User: What surface of the Trm112p-like protein from Eutetramitia does this nanobody cover? Numbering is sequential along each chain, not an antibody scheme.

Target: MRLLVHNMMCCLKCESFPLKIEATEVENEEQDENKEFILNVLQRIDYDALKSAASNLSIEGLPESLPENVGENEAAMKSLHKLLLELQVRNGELVCTNPSCGRRYPIKDRIPNMVLRDDEVSELKK

Starting nanobody: QVQLVESGGGLVQAGGSLRLSCAASGFTISDGHIYWYRQAPGKEREWVAAIWSKFGLPEYADSVKGRFTISRDNAKNTVYLQMNSLKPEDTAVYYCYVDTRRQYWGQGTQVTVSA

Predicted starting complex, target first:
């Protein structure tokens, strides 16, 4: 699972966002540098959710907030490149942080299971 | 009402190519995650490819990486799966799936790869 995917996902049962990442296996897939892509993506994501994901994965180097000139901060751009383009959560779980829900979604072979069970689909029909 | 319609399945020889289409209605594909899944007889449904229409970033299962290409046409509200270098083990029903706030599945399209 890429963290860009995580940034767009909410709990399918209660819509809580972001989901907590409980990773058991993390990989890095090398990607060419793409500063323009990163800067474009940063305008379209929830940065607080990205910081939450980085915290779940014990990854440091993200600024507390995104200044307009973040592209000039070489260390921040290197951390963002790793987090946005190279990092893969191969196995683990996504966990709803809503105390009344607590639903878990397995991550298997880089893919979160976002398919509802039949009983959960029935609940949504109401 | 969201509807997904797959097409382009058929019989093809090993090493051949096929292009699947998933036409969406009642949903704008630029707003969500679009997936291709497949299910072979007697097996569990497995993920094949995904595209985030917001960023256009594709992802692939290891078994198809380098052979399959997911793409989109936002003007036609359609997602494609280009399948090259097909193998008999790629034989399955292929499903388009949309993850919004509800799960929506297409009816599936049969792909059969002969040796």
């Amino acid at each position: 699972m890429r963290l860009l995917v995580h940034n767009m996902m909410c709990c399918l049962k209660c819509e809580s966002f972001p989901l907590k990442i409980e990773a058991t296996e993390v990989e890095n897939e090398e990607q060419d540098e793409n500063k323009e892509f990163i800067l474009n993506v940063l305008q379209r994501i929830d940065y607080d959710a990205l910081k939450s994901a980085a915290s779940n994965l014990s990854i440091e180097g993200l600024p507390e907030s995104l200044p307009e000139n973040v592209g000039e901060n070489e260390a921040a751009m290197k951390s963002l490149h790793k987090l946005l383009l190279e990092l893969q959560v191969r196995n683990g779980e996504l966990v709803c942080t809503n105390p009344s829900c607590g639903r878990r979604y397995p991550i298997k072979d880089r893919i979160p299971n976002m398919v509802l069970r039949d009983d959960e689909v029935s609940e949504l029909k109401k | 009402q969201v509807q997904l319609v797959e097409s382009g399945g058929g019989l093809v020889q090993a090493g051949g190519s096929l292009r699947l289409s998933c036409a969406a209605s009642g949903f704008t594909i630029s707003d969500g995650h679009i997936y291709w899944y497949r299910q072979a007889p007697g097996k569990e449904r497995e993920w094949v490819a995904a595209i985030w229409s917001k960023f256009g970033l594709p992802e692939y299962a290891d078994s198809v990486k380098g052979r399959f290409t997911i793409s989109r046409d936002n003007a036609k509200n359609t997602v494609y799966l280009q399948m090259n270098s097909l193998k008999p083990e790629d034989t399955a029903v292929y499903y388009c799936y949309v993850d919004t706030r509800r799960q929506y599945w297409g009816q599936g399209t049969q792909v059969t790869v002969s040796a």

Model: It covers a largely hydrophobic patch edged with charges. CDR2 lies over the target's Leu4, Val5, Met8 and the helix bearing Val41 and Arg44, while CDR3 and the framework follow the target loop from Arg110 to Leu116. All structures and binding outcomes here are computational estimates, and none has been measured.

User: Taking the best design so far as the baseline each time, how would you categorise E59V/D99M: affinity-enhancing, affinity-reducing or affinity-neutral?

Model: Affinity-reducing, by prediction. In the baseline, CDR2's Glu59 forms a salt bridge with target Arg2, which valine cannot do, while CDR3's Asp99 only grazes the target. The candidate has no reliable pose, so the lost charge pair is only a suspect.

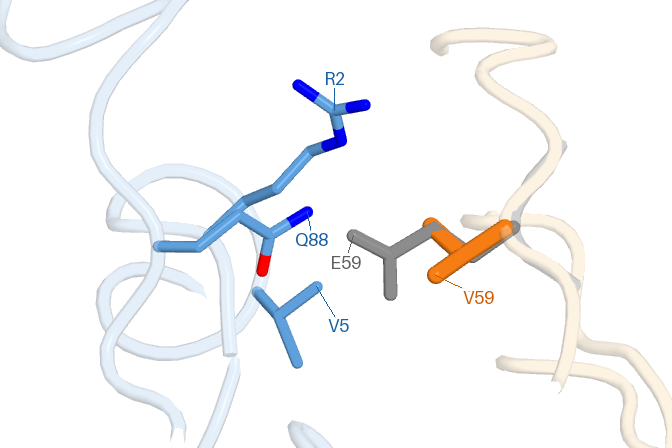
E59V on the baseline's pose near target Arg2, Val5 and Gln88, with the old side chain gray, the new one orange and target residues blue. Only one of the repeated predictions is pictured each time, with dashes for its possible hydrogen bonds; only those that persist from model to model count as bonds in the text.

User: If we make E59M/D99A/R101H, do we lose affinity?

Model: Yes, predicted affinity falls. Methionine cannot pair with target Arg2 either, and histidine probably gives up the salt bridge from CDR3's Arg101 to target Glu15. The pose is again uncertain, and the nanobody keeps its original residues.

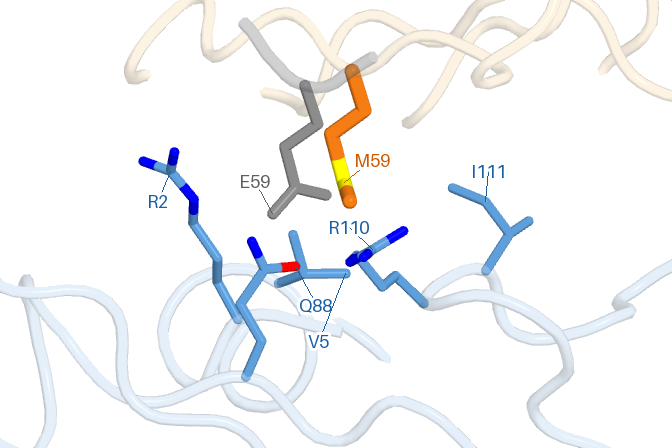
E59M beside target Arg2, Arg110 and Ile111.

User: Is A50P/W52F likely to improve, impair or maintain binding?

Model: It likely improves it. In CDR2, Pro50 packs against target Ile111, where alanine had no steady contact. Phe52 keeps the tryptophan's contacts with target Val5 and Met8, trading Leu4 for Met9 and Ile111. The nanobody's His33 also gains a hydrogen bond to the target's Met8 backbone. The smaller ring and the proline may fit this nonpolar surface more closely, and together they enter the baseline.

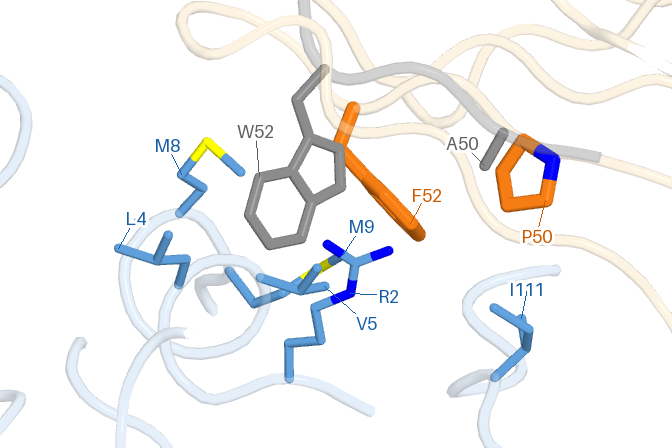
W52F and A50P among target Leu4, Val5, Met8, Met9 and Ile111.

User: How would you categorise F55G/Y97V?

Model: Strongly affinity-reducing in the prediction, with no dependable pose. CDR2's Phe55 normally sits against target Leu4, Met8, Val41, Arg44 and Ile45, and CDR3's Tyr97 against target Val115. Removing both rings presumably leaves those surfaces poorly covered.

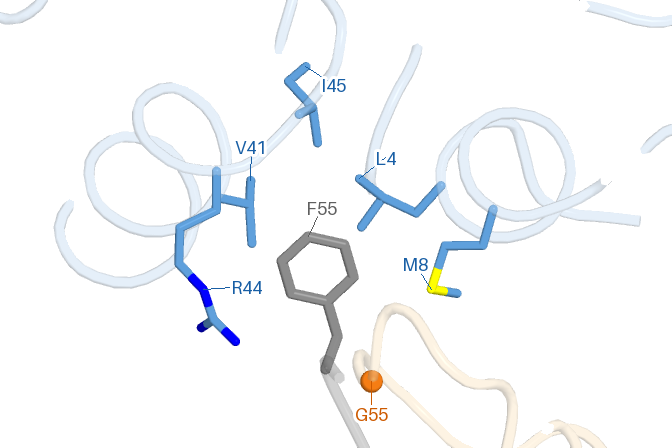
F55G on the baseline's pose, facing target Leu4, Met8, Val41, Arg44 and Ile45.

User: Does Y35D/R102L cost us affinity?

Model: Yes, a great deal is predicted to go, and the binder cannot be placed with confidence. CDR1's Tyr35 rests on target Ile111, whereas CDR3's Arg102 has no steady partner. Putting a charge beside that isoleucine is the likelier problem, though neither mutation is seen alone.

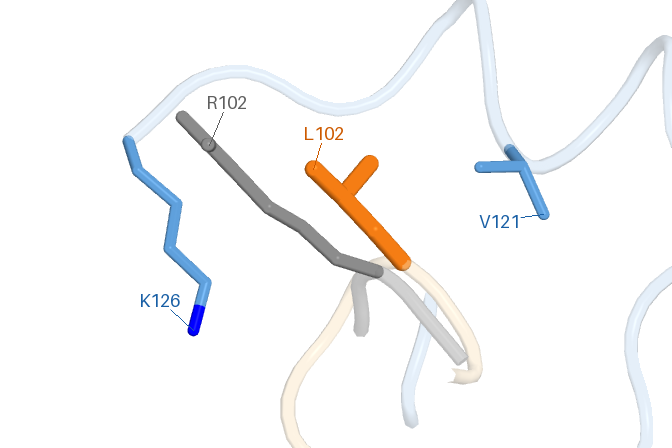
R102L on the baseline's pose, near target Val121 and Lys126.

User: What is your estimate for H33R/D99M/R101Q?

Model: It likely impairs binding severely, and no trustworthy pose emerges. CDR1's His33 lies against target Met8 and Met9 and bonds to the Met8 backbone, a spot that may not accommodate a long, charged arginine. The candidate also replaces the nanobody's Asp99, now against target Met114, and removes the charge that pairs with target Glu15.

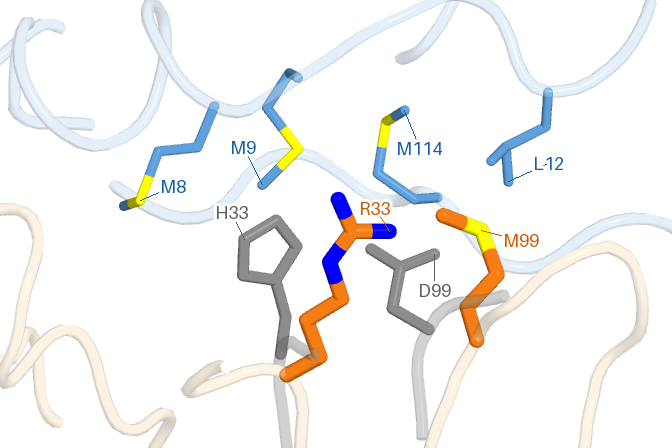
D99M and H33R on the baseline's pose, with target Met8, Met9, Leu12 and Met114.

User: Which category does K54E fall into?

Model: It is predicted to be affinity-reducing. CDR2's Lys54 leans on target Met8 and hydrogen-bonds with target Arg44. Glutamate could complement that arginine, but here it hardly reaches it. Hydrogen bonds to target Arg2, Met8 and Lys13 also disappear, suggesting a wider loosening. The baseline keeps lysine.

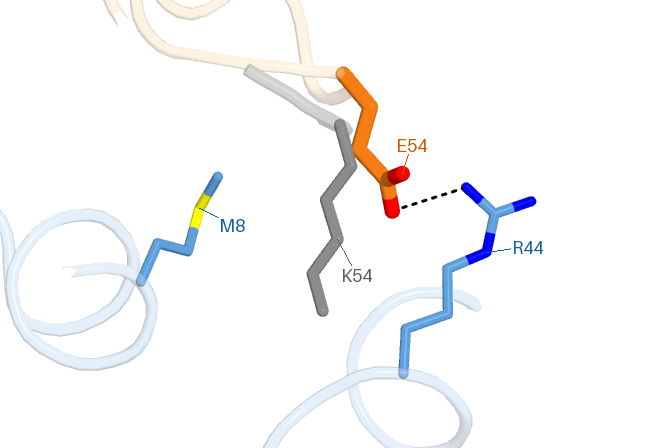
K54E beside target Met8 and Arg44.

User: Do we lose affinity with G32H/S53G?

Model: No, we are predicted to gain it, and both mutations are carried forward. The contacts don't explain why. The nanobody's position 32, in CDR1, has no steady partner either way, and its position 53, in CDR2, still only brushes target Met8. A change in loop shape is possible.

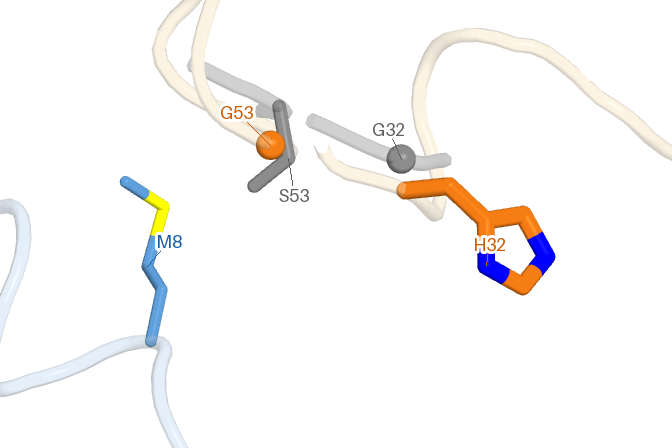
S53G and G32H near target Met8.

User: Would H33M/P50L improve, impair or maintain binding?

Model: It likely impairs it greatly. The nanobody's Met33 touches target Val5, giving up the histidine's backbone hydrogen bond and its packing with target Met8 and Met9. Its Leu50 loses target Ile111, and its Phe52 slips off both Met9 and Ile111. Shape seems to matter here as much as hydrophobicity.

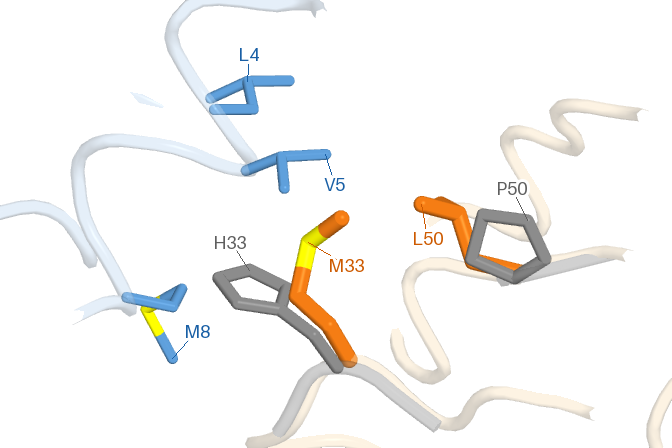
H33M and P50L near target Leu4, Val5 and Met8, with the old binder laid onto the new pose.

User: How would you classify Y97F?

Model: Affinity-enhancing, as modelled, so it joins the baseline. The CDR3 ring stays on target Val115 but loses its hydrogen bond to the target's Met114 backbone. That bond is evidently dispensable. A plain ring may suit the nonpolar neighbour better, though no new contact accounts for the gain.

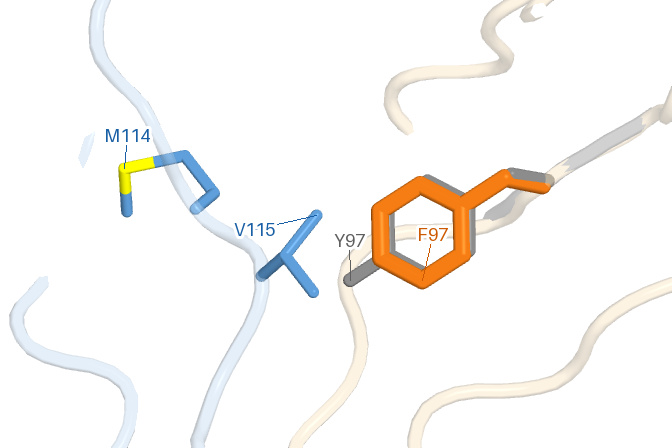
Y97F beside target Met114 and Val115.

User: If we make K54E/F97Y/R102G, does affinity drop?

Model: No, predicted affinity is about the same, and the baseline stands. This time the nanobody's Glu54 forms a salt bridge with target Arg44, and its Tyr97 regains the bond to target Met114. Its position 102 remains peripheral. A useful charge pair might be offsetting the return to tyrosine, but the effects cannot be separated.

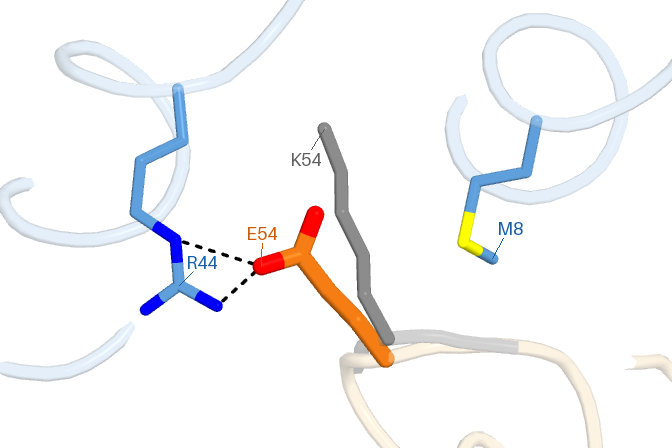
K54E with target Met8 and Arg44.

User: What do you expect from I34V/K54E/L57W?

Model: It likely improves binding, and all three mutations are kept. In CDR2, Leu57 packed only against target Leu4, whereas the broad Trp57 ring also reaches target Arg2, Gln31, Phe37 and Leu85. The nanobody's Glu54 pairs with target Arg44, while CDR1's position 34 stays out of contact. The wider packing is an appealing explanation, but the credit is shared. Since K54E alone fared worse earlier, its value probably depends on its surroundings.

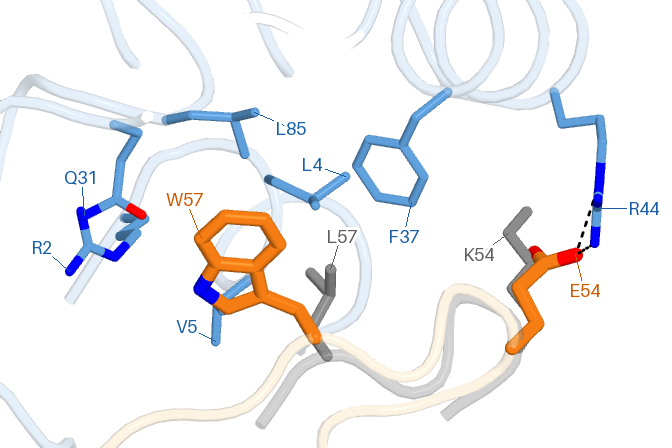
L57W and K54E among target Arg2, Leu4, Gln31, Phe37, Arg44 and Leu85.

User: What category fits F55Q/F97L?

Model: Sharply affinity-reducing, according to the prediction. The nanobody's Phe55 nestles among target Leu4, Met8, Phe37, Val41, Arg44 and Ile45, and polar glutamine holds on to Arg44 alone. Its Leu97 scarcely meets target Val115. Both sites appear to want a ring's flat, nonpolar face.

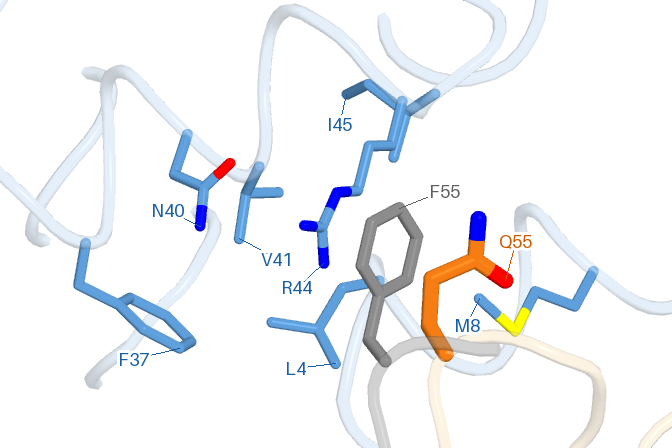
F55Q facing target Leu4, Met8, Phe37, Val41, Arg44 and Ile45.

User: Is affinity lost with G53V/F97N?

Model: Yes, the computed loss is large, and the pose is unresolved. Asparagine puts a small polar group where the nanobody's Phe97 covered target Val115. Valine at its position 53, near target Met8, may also restrict a CDR2 shape that glycine allows.

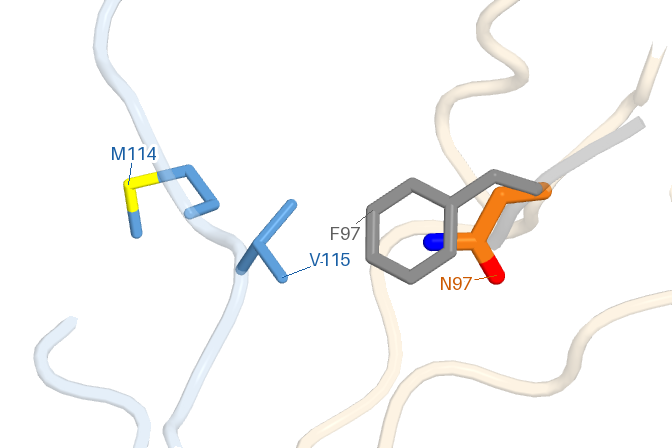
F97N on the baseline's pose, beside target Met114 and Val115.

User: How is F52M/F55W/Q103Y likely to affect binding?

Model: It likely impairs it badly, with no credible pose to inspect. The nanobody's Phe52 loses the ring that lay against target Val5, Met9 and Ile111, and tryptophan may be too large for its position 55. Tyrosine also cannot readily copy the hydrogen bonds from CDR3's Gln103 to the target's Met114 and Leu116 backbone.

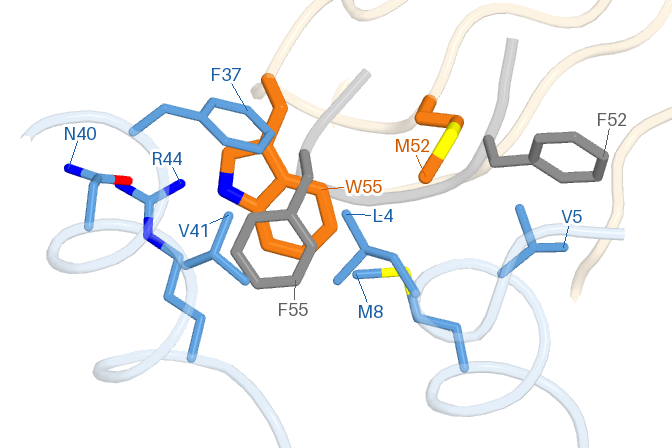
F55W and F52M near target Leu4, Val5, Met8, Phe37, Val41 and Arg44.

User: Which design comes out best overall?

Model: The one carrying G32H/I34V/A50P/W52F/S53G/K54E/L57W/Y97F. It has a confidently modelled interface and is predicted to bind far better than the starting nanobody.

Final nanobody: QVQLVESGGGLVQAGGSLRLSCAASGFTISDHHVYWYRQAPGKEREWVAPIFGEFGWPEYADSVKGRFTISRDNAKNTVYLQMNSLKPEDTAVYYCFVDTRRQYWGQGTQVTVSA

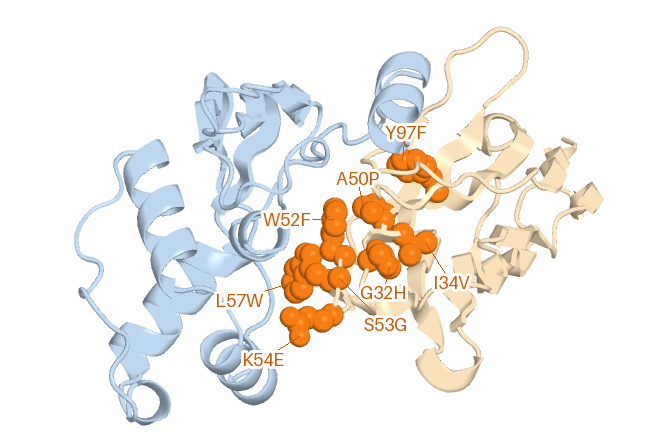
The final complex, with the target pale blue, the binder pale orange and side chains that differ from the start as orange spheres.

User: So what does this target want from a binder?

Model: The predictions favor well-fitted rings on its hydrophobic patch. In CDR2, that means Phe52 against target Val5, Met9 and Ile111, Phe55 between target Met8 and the Phe37 to Ile45 stretch, and Trp57 reaching target Phe37 and Leu85. The binder's Trp47 and Pro50 also cover target Ile111, and its Phe97 and Trp105 cover target Val115.

Around that core, they favor the binder's His33 and Gln103 bonding to the target backbone, and acidic side chains facing target arginines: Glu59 with Arg2, Asp62 with Arg90 and Arg110, and Glu54 with Arg44 where it can reach.

They disfavor small or polar replacements for the rings at binder positions 55 and 97, a larger ring at 55, and losing His33, Tyr35 or the charge at 59. Those warnings all come from combined mutations, so each is less certain for a single position.